# Fitting a helical minibinder to a (2Fe-2S) ferredoxin

A tryptophan sits in the loop just beyond the first helix of our target, a (2Fe-2S) ferredoxin from Alphaproteobacteria. Beside it, strand leucine and valine side chains form a hydrophobic patch bordered by lysines and arginines.

Target sequence: MIRVLASRWQGSVLVCGKCSKKLGGGFGEKGRTPLAKMLRAVLGLKKGRKAERGVVEVKCLGVCPKNAVVMVDGARPNRWLLVPAGADASEVVATLTER

The starting binder, 90 residues long: MSELDKLHKQYVKLMRELAQIDSPEAEELSKVAMNFVIELGMIEEDAKDGKESDDEIERLMKELKAEMKENLPELKAAVKAVKAAAAASS

Here is the predicted structure of the unmutated complex.
């Protein structure tokens, strides 16, 4: 039986932690902010199990690009994105809302 | 590699396979698999941030591992069926 848990997971973004570690951050004004932290700040989200989940840093997603971070749009999990280091926060958010 | 790392890789592999299939069934299965990947990530974040005792983290990881092992065969079977249906439609 295939069960739907989508309502709990919609709006969640999975960010590869290994990619972020390899970059030493890669985002923000000084280039040292991890993608997940930057996205949480821009979206006004908190991390942790009790917070509304917008962004979760996860173990390796099996794709390890140079100078980029892999993330998955949890609302559209067929949409795997490579975000180049240094990408602007507003451009990343716009990409997540793109059709 | 730990058993939990192996399970994580298997779930991620299923998500990647499903991502190549444009169907509502593939999308729903991907969300089921993603649920476990997210839960693992959240427990690891709690451990890193010191929000839970080492004993509680160990208990949560043990429970998650058991759930992932228990659900993996059914999930694999469902993914295989979705892939077969997609191949027949192409």
């Amino acid at each position: 039986m295939i069960r739907v848990l989508a309502s709990r997971w919609q709006g969640s973004v999975l960010v590869c932690g290994k990619c972020s570690k390899k970059l030493g951050g890669g985002f923000g004004e000084k280039g040292r902010t991890p993608l997940a932290k930057m996205l949480r700040a821009v979206l006004g989200l908190k991390k942790g199990r009790k917070a509304e989940r917008g962004v979760v840093e996860v173990k390796c997603l099996g794709v390890c690009p140079k100078n980029a971070v892999v993330m998955v749009d949890g609302a559209r999990p067929n949409r795997w994105l490579l975000v180049p280091a240094g990408a602007d926060a507003s451009e990343v958010v716009a990409t997540l809302t793109e059709r | 590699m730990s058993e939990l790392d192996k399970l994580h890789k298997q779930y991620v592999k299923l998500m990647r396979e499903l991502a190549q299939i444009d169907s509502p069934e593939a999308e729903e299965l991907s969300k089921v698999a993603m649920n476990f990947v997210i839960e693992l990530g959240m427990i690891e974040e709690d451990a890193k941030d010191g929000k839970e005792s080492d004993d509680e983290i160990e208990r949560l990881m043990k429970e998650l591992k058991a759930e992932m092992k228990e659900n993996l065969p059914e999930l694999k079977a469902a993914v295989k069926a979705v892939k077969a249906a997609a191949a027949a439609s192409s």

The binder meets this surface mainly through helices 1 and 2, with helix 3 reaching the target's N-terminus. Each candidate is made from the best design so far, the reference, and compared with it. Every structure and every effect on binding here is a computed prediction, with nothing measured.

## Histidine 8 to tyrosine

Changing histidine 8 to tyrosine, in helix 1, leaves the candidate level with the reference in silico. Both rings lie against target Lys59 and hydrogen-bond to the Cys60 backbone. Tyrosine adds a bond to the Lys59 backbone, but binder Asp5 loses its salt bridge to that lysine, so gain and loss may cancel. His8 stays.

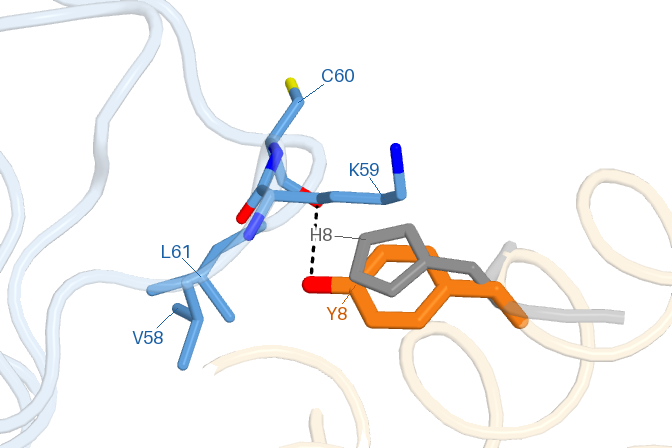
Histidine 8 to tyrosine, with the old side chain gray, the new one orange, and target Val58, Lys59, Cys60 and Leu61 blue. Dashes in these pictures mark polar contacts in a single prediction; the text goes by what most predictions agree on, which may be fewer bonds.

## Arginine 16 to tryptophan

Further along helix 1, arginine 16 to tryptophan outperforms the reference in silico. The arginine rests on target Trp80 and hydrogen-bonds to the Gly62 backbone. Tryptophan gives up that bond but stays on Trp80, while binder Glu74 gains contact with target Ile2. Packing between two broad aromatic rings plausibly repays the lost bond. This candidate becomes the reference.

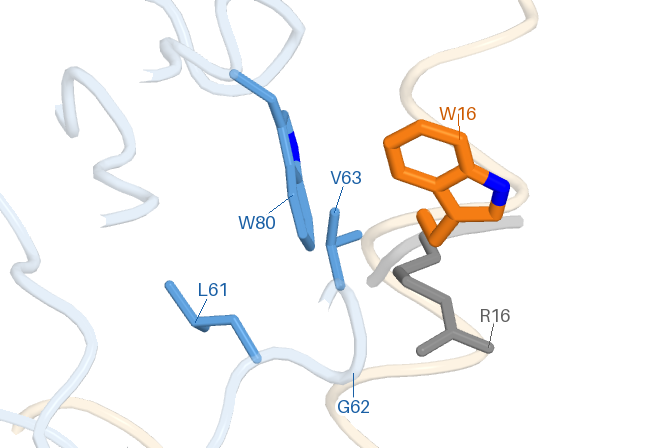
Arginine 16 to tryptophan, beside target Leu61, Gly62, Val63 and Trp80.

## Glutamate 74 to methionine and leucine 75 to glycine

In helix 3, glutamate 74 to methionine with leucine 75 to glycine makes no appreciable difference in silico. Glu74 packs against target Met1 and Ile2 and bonds to their backbone, while Leu75 only grazes Ile2. Neither replacement holds a lasting contact. Either this edge contributes little, or new packing by binder Lys31 and Val37 compensates. Neither edit is kept.

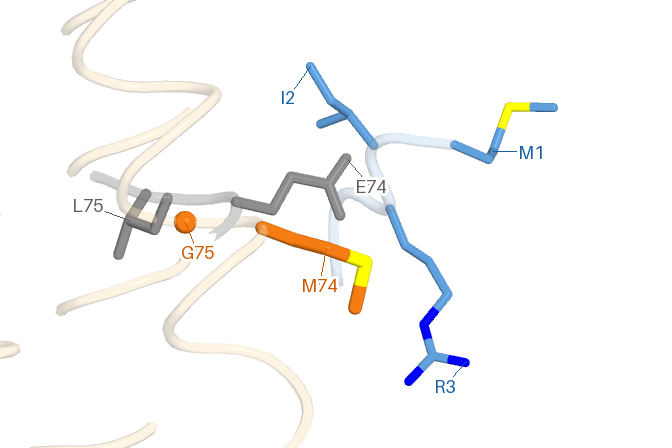
Glutamate 74 to methionine and leucine 75 to glycine, near target Met1, Ile2 and Arg3.

## Methionine 34 to leucine

The candidate with methionine 34 to leucine, midway along helix 2, underperforms in silico. Methionine touches target Trp9, Leu14 and Gly74. Leucine keeps Leu14 and Gly74 but trades Trp9 for Pro77. The likely reason is reach: a flexible, unbranched chain extends to the tryptophan where a shorter, branched one does not. The reference keeps Met34.

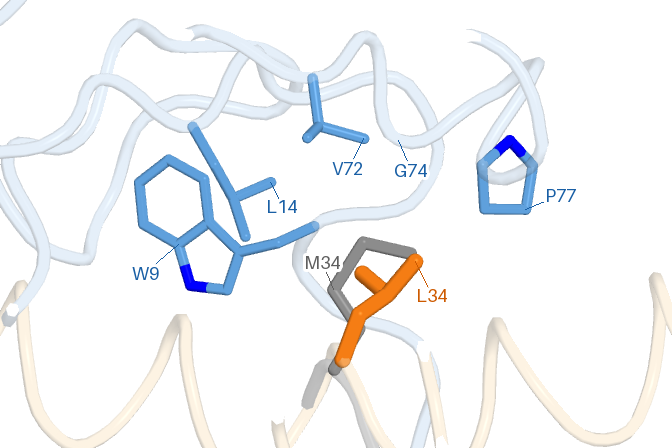
Methionine 34 to leucine, among target Trp9, Leu14, Gly74 and Pro77.

## Methionine 34 to arginine and glutamate 74 to arginine

Combining methionine 34 to arginine with glutamate 74 to arginine gives a candidate that underperforms by a wide margin in silico. It has no reliable placement on the target, so there are no new contacts to read. Burying a charge against target Trp9 and Leu14 could be costly, although the two edits cannot be separated. Both are dropped.

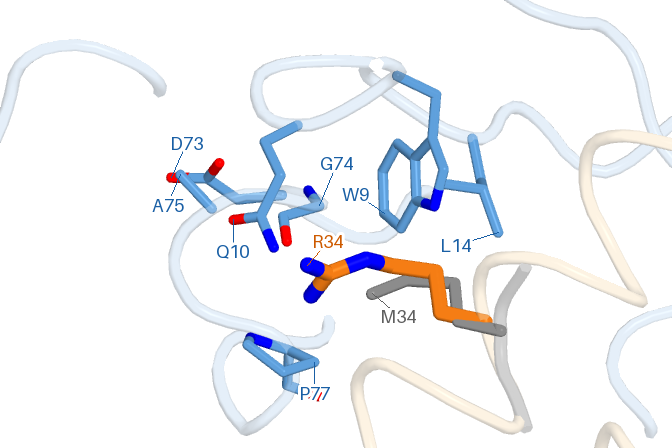
Methionine 34 to arginine, overlaid on the reference pose near target Trp9, Leu14, Gly74 and Pro77.

## Alanine 19 to leucine and glutamate 74 to alanine

With alanine 19 to leucine and glutamate 74 to alanine, the binder heavily underperforms in silico, and the reference stands. Ala19, late in helix 1, sits against target Asn78, and Glu74 against Met1 and Ile2. The candidate's pose is too uncertain to show what replaces these contacts. Leucine may crowd the Asn78 loop, but trimming Glu74 could also contribute.

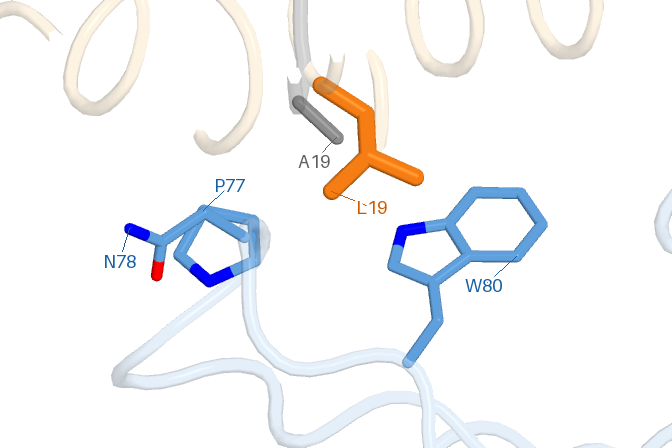
Alanine 19 to leucine, next to target Pro77, Asn78 and Trp80.

## Glycine 41 to phenylalanine and asparagine 71 to glutamine

Glycine 41 to phenylalanine in helix 2, paired with asparagine 71 to glutamine in helix 3, underperforms severely in silico. Gly41 skims the target strand from Val56 to Val58, and Asn71 hardly reaches target Arg3. Phenylalanine now packs against target Trp9 and Val56, and glutamine engages Met1 and Ile2.

Helix 1 contacts rearrange, however: binder His8 leaves target Lys59 and Cys60, and binder Met15 leaves Trp80. Perhaps the ring acts as a wedge where glycine allows a close approach, though neither edit is tested alone. Both are discarded.

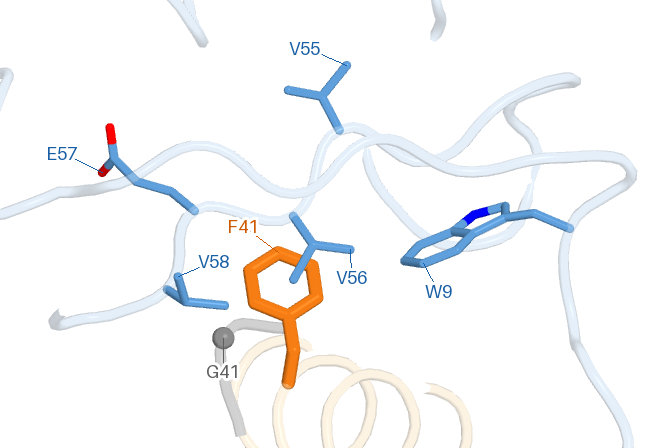
Glycine 41 to phenylalanine, with target Trp9 and Val55 through Val58.

## Leucine 75 to lysine

In silico, leucine 75 to lysine roughly matches the reference. This helix 3 leucine only brushes target Ile2, and lysine finds no stable partner. Binder Glu70 loses a salt bridge to target Arg3, and binder Glu74 releases Met1, again suggesting that these peripheral contacts count for little. Leu75 remains.

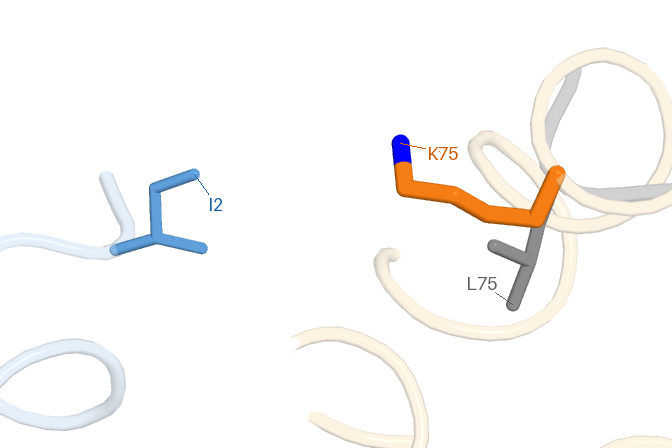
Leucine 75 to lysine, near target Ile2.

## Histidine 8 to tyrosine and methionine 34 to leucine

Together, histidine 8 to tyrosine and methionine 34 to leucine underperform the reference in silico. Tyr8 bonds to the backbone of target Lys59 instead of Cys60, the binder's Asp5 salt bridge disappears, and Leu34 again misses target Trp9. Given how each edit behaves alone, leucine is the likelier cause. Neither goes forward.

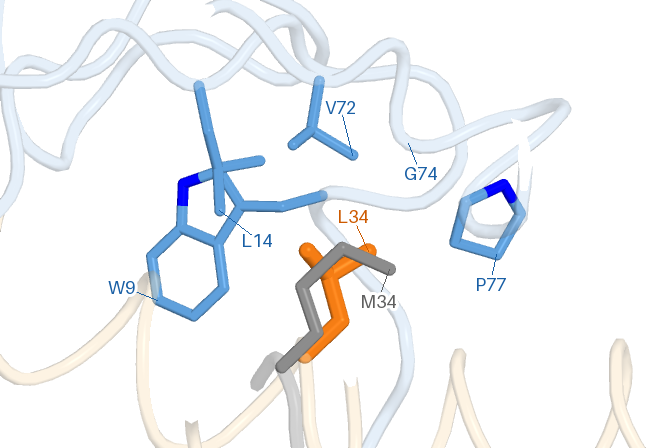
Methionine 34 to leucine in the paired candidate, with target Trp9, Leu14, Gly74 and Pro77.

## Valine 12 to alanine and isoleucine 38 to lysine

The candidate carrying valine 12 to alanine in helix 1 and isoleucine 38 to lysine in helix 2 outperforms the reference in silico. Alanine preserves valine's contact with target Leu61. Ile38 lies on target Trp9 and Leu14, whereas lysine runs along Leu14, Val56 and Ser12 and hydrogen-bonds to the serine.

Lysine seems suited to the edge of a hydrophobic patch, with a hydrocarbon stem for packing and a polar tip for bonding. The smaller alanine may also let helix 1 settle, since binder Trp16 gains target Val63 and binder Ala19 gains Trp80. The credit cannot be divided, and both edits enter the reference.

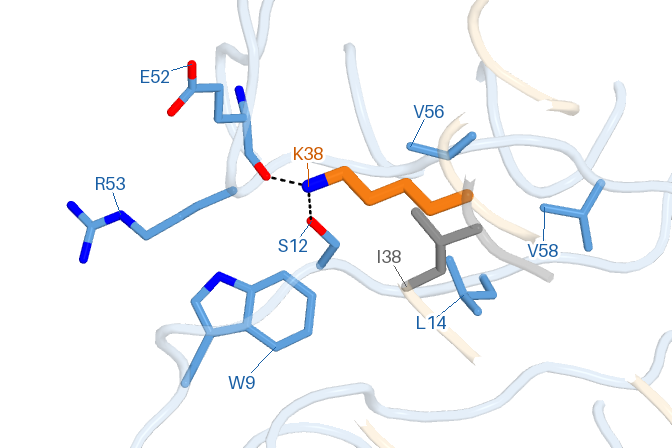
Isoleucine 38 to lysine, among target Trp9, Ser12, Leu14, Arg53 and Val56.

## Lysine 51 to aspartate and glutamate 52 to glycine

In the loop after helix 2, lysine 51 to aspartate plus glutamate 52 to glycine underperforms in silico. Lys51 makes only glancing contact with target Lys47, and neither Glu52 nor the replacements engage the target consistently. The contacts do not explain this result. The original loop is retained.

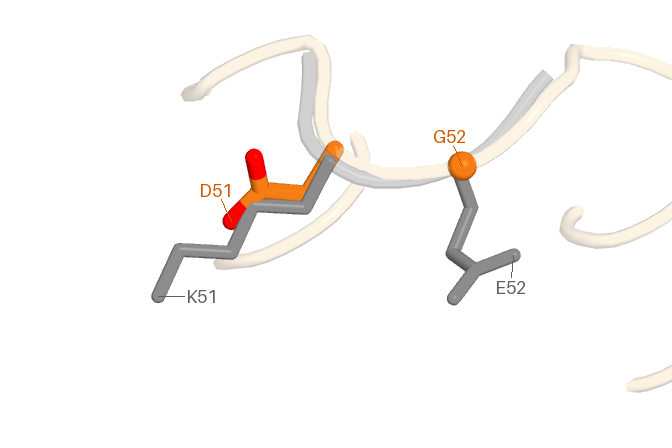
Lysine 51 to aspartate and glutamate 52 to glycine, with the old binder overlaid on the new pose and no target residue near enough to draw.

## Tryptophan 16 to arginine and asparagine 35 to leucine

Reverting tryptophan 16 to arginine while changing asparagine 35 to leucine yields a candidate that outperforms the reference in silico. Arg16 keeps target Trp80, exchanges Val63 for Gly62, and bonds to the Leu61 backbone. In helix 2, Asn35 has no regular partner, but leucine nestles against target Leu5, Arg8 and Trp9. Binder Leu29 also gains target Ile2, and binder Lys31 gains Ala6 and Trp9.

Because tryptophan was earlier preferred at position 16, the new hydrophobic packing at 35 is the more plausible source of the gain, though leucine is never tested alone. Both edits are carried forward.

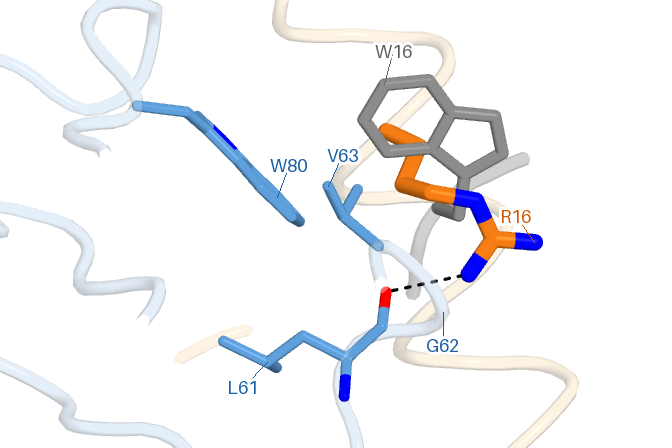
Tryptophan 16 to arginine, beside target Leu61, Gly62, Val63 and Trp80.

## Alanine 12 to tyrosine and glutamate 74 to tryptophan

Alanine 12 to tyrosine with glutamate 74 to tryptophan greatly underperforms in silico, and neither is adopted. In the reference, Ala12 touches target Leu61 and Glu74 touches Met1 and Ile2. With large rings at both positions, no trustworthy pose emerges. Crowding at Leu61 is a reasonable guess, but the tryptophan may matter too.

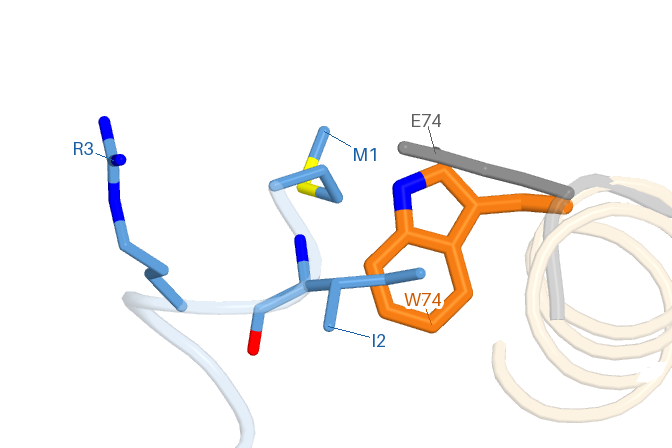
Glutamate 74 to tryptophan, overlaid on the reference pose near target Met1, Ile2 and Arg3.

## Histidine 8 to tyrosine and lysine 38 to methionine

When histidine 8 to tyrosine accompanies lysine 38 to methionine, the candidate underperforms sharply in silico. In this reference, Lys38 hydrogen-bonds to target Ser12 and the Arg53 backbone. Methionine still covers Leu14 and Val56 but loses those bonds and the packing against Trp9 and Ser12. Tyr8 again swaps target Cys60 for the Lys59 backbone, and binder Asp5 loses its salt bridge. Tyrosine alone is neutral in the starting design, so suspicion falls on the missing lysine tip. The reference is unchanged.

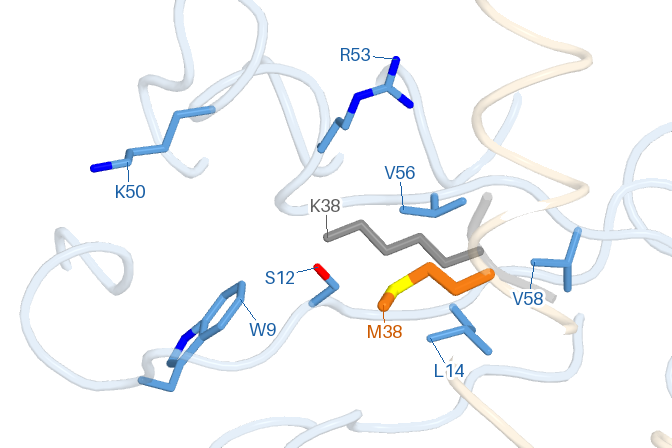
Lysine 38 to methionine, among target Trp9, Ser12, Leu14, Arg53 and Val56.

## Serine 30 to leucine

Early in helix 2, serine 30 to leucine underperforms the reference in silico. Serine rests against target Pro77. Leucine reaches Asn78 as well, but binder Met34 loses target Gly74, which suggests that the extra bulk holds the helix off this loop. Ser30 is kept.

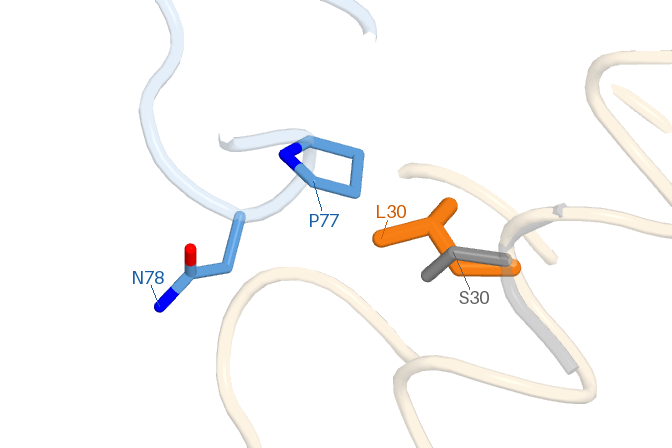
Serine 30 to leucine, next to target Pro77 and Asn78.

## Histidine 8 to asparagine and valine 37 to threonine

Histidine 8 to asparagine, combined with valine 37 to threonine in helix 2, underperforms by a large margin in silico. His8 normally holds target Lys59 and Cys60, and Val37 covers neighbouring Val58, but this candidate cannot be placed with confidence. Removing a ring and putting a hydroxyl into a hydrophobic contact may weaken the same stretch of interface, in unknown proportions. Both edits are rejected.

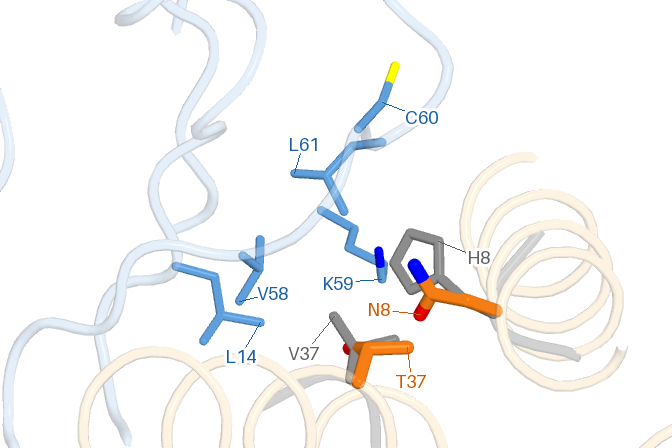
Histidine 8 to asparagine and valine 37 to threonine, overlaid on the reference pose with target Leu14 and Val58 through Leu61.

## What the predictions favor against this target

The best design comes from the candidate pairing tryptophan 16 to arginine with asparagine 35 to leucine. It far outperforms the start in silico and has a confidently predicted interface. Its net edits are valine 12 to alanine, asparagine 35 to leucine and isoleucine 38 to lysine.

Final sequence: MSELDKLHKQYAKLMRELAQIDSPEAEELSKVAMLFVKELGMIEEDAKDGKESDDEIERLMKELKAEMKENLPELKAAVKAVKAAAAASS

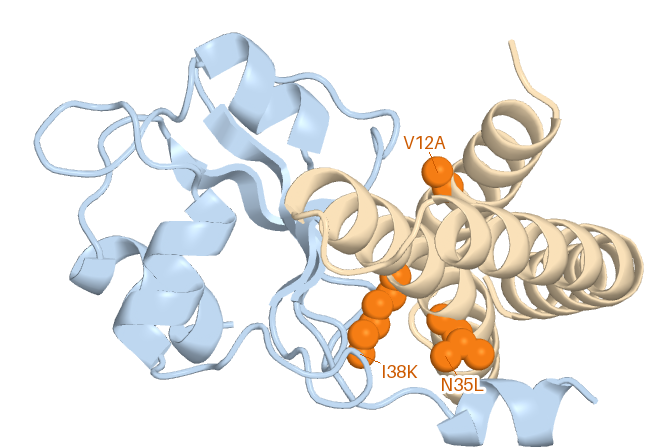
The final complex, with the target pale blue, the binder pale orange, and side chains that differ from the start as orange spheres.

The predictions favor an interface centred on helix 2, with side chains gathered around target Trp9: flexible methionine at 34, a hydrophobic residue such as leucine at 35, and lysine at 38 to both pack and hydrogen-bond. Binder Val37 covers target Val58. Further along, the binder's acidic Glu44, Glu45, Asp46 and Asp49 meet the target's basic rim of Arg40, Lys47, Arg53 and Lys59, although no candidate tests them.

On helix 1, the favored design has His8 at target Lys59 and Cys60, small residues at 12 and 19, and arginine or tryptophan at 16 against target Trp80. Helix 3 looks less important, with the caveat that Glu74 is replaced without cost in only one of the pairs that alter it.

The predictions disfavor leucine at binder positions 30 and 34. Less certainly, because the evidence comes from paired edits, they argue against bulk at 12, 19 or 41, charge at 34, asparagine at 8 with threonine at 37, and loss of the polar tip at 38.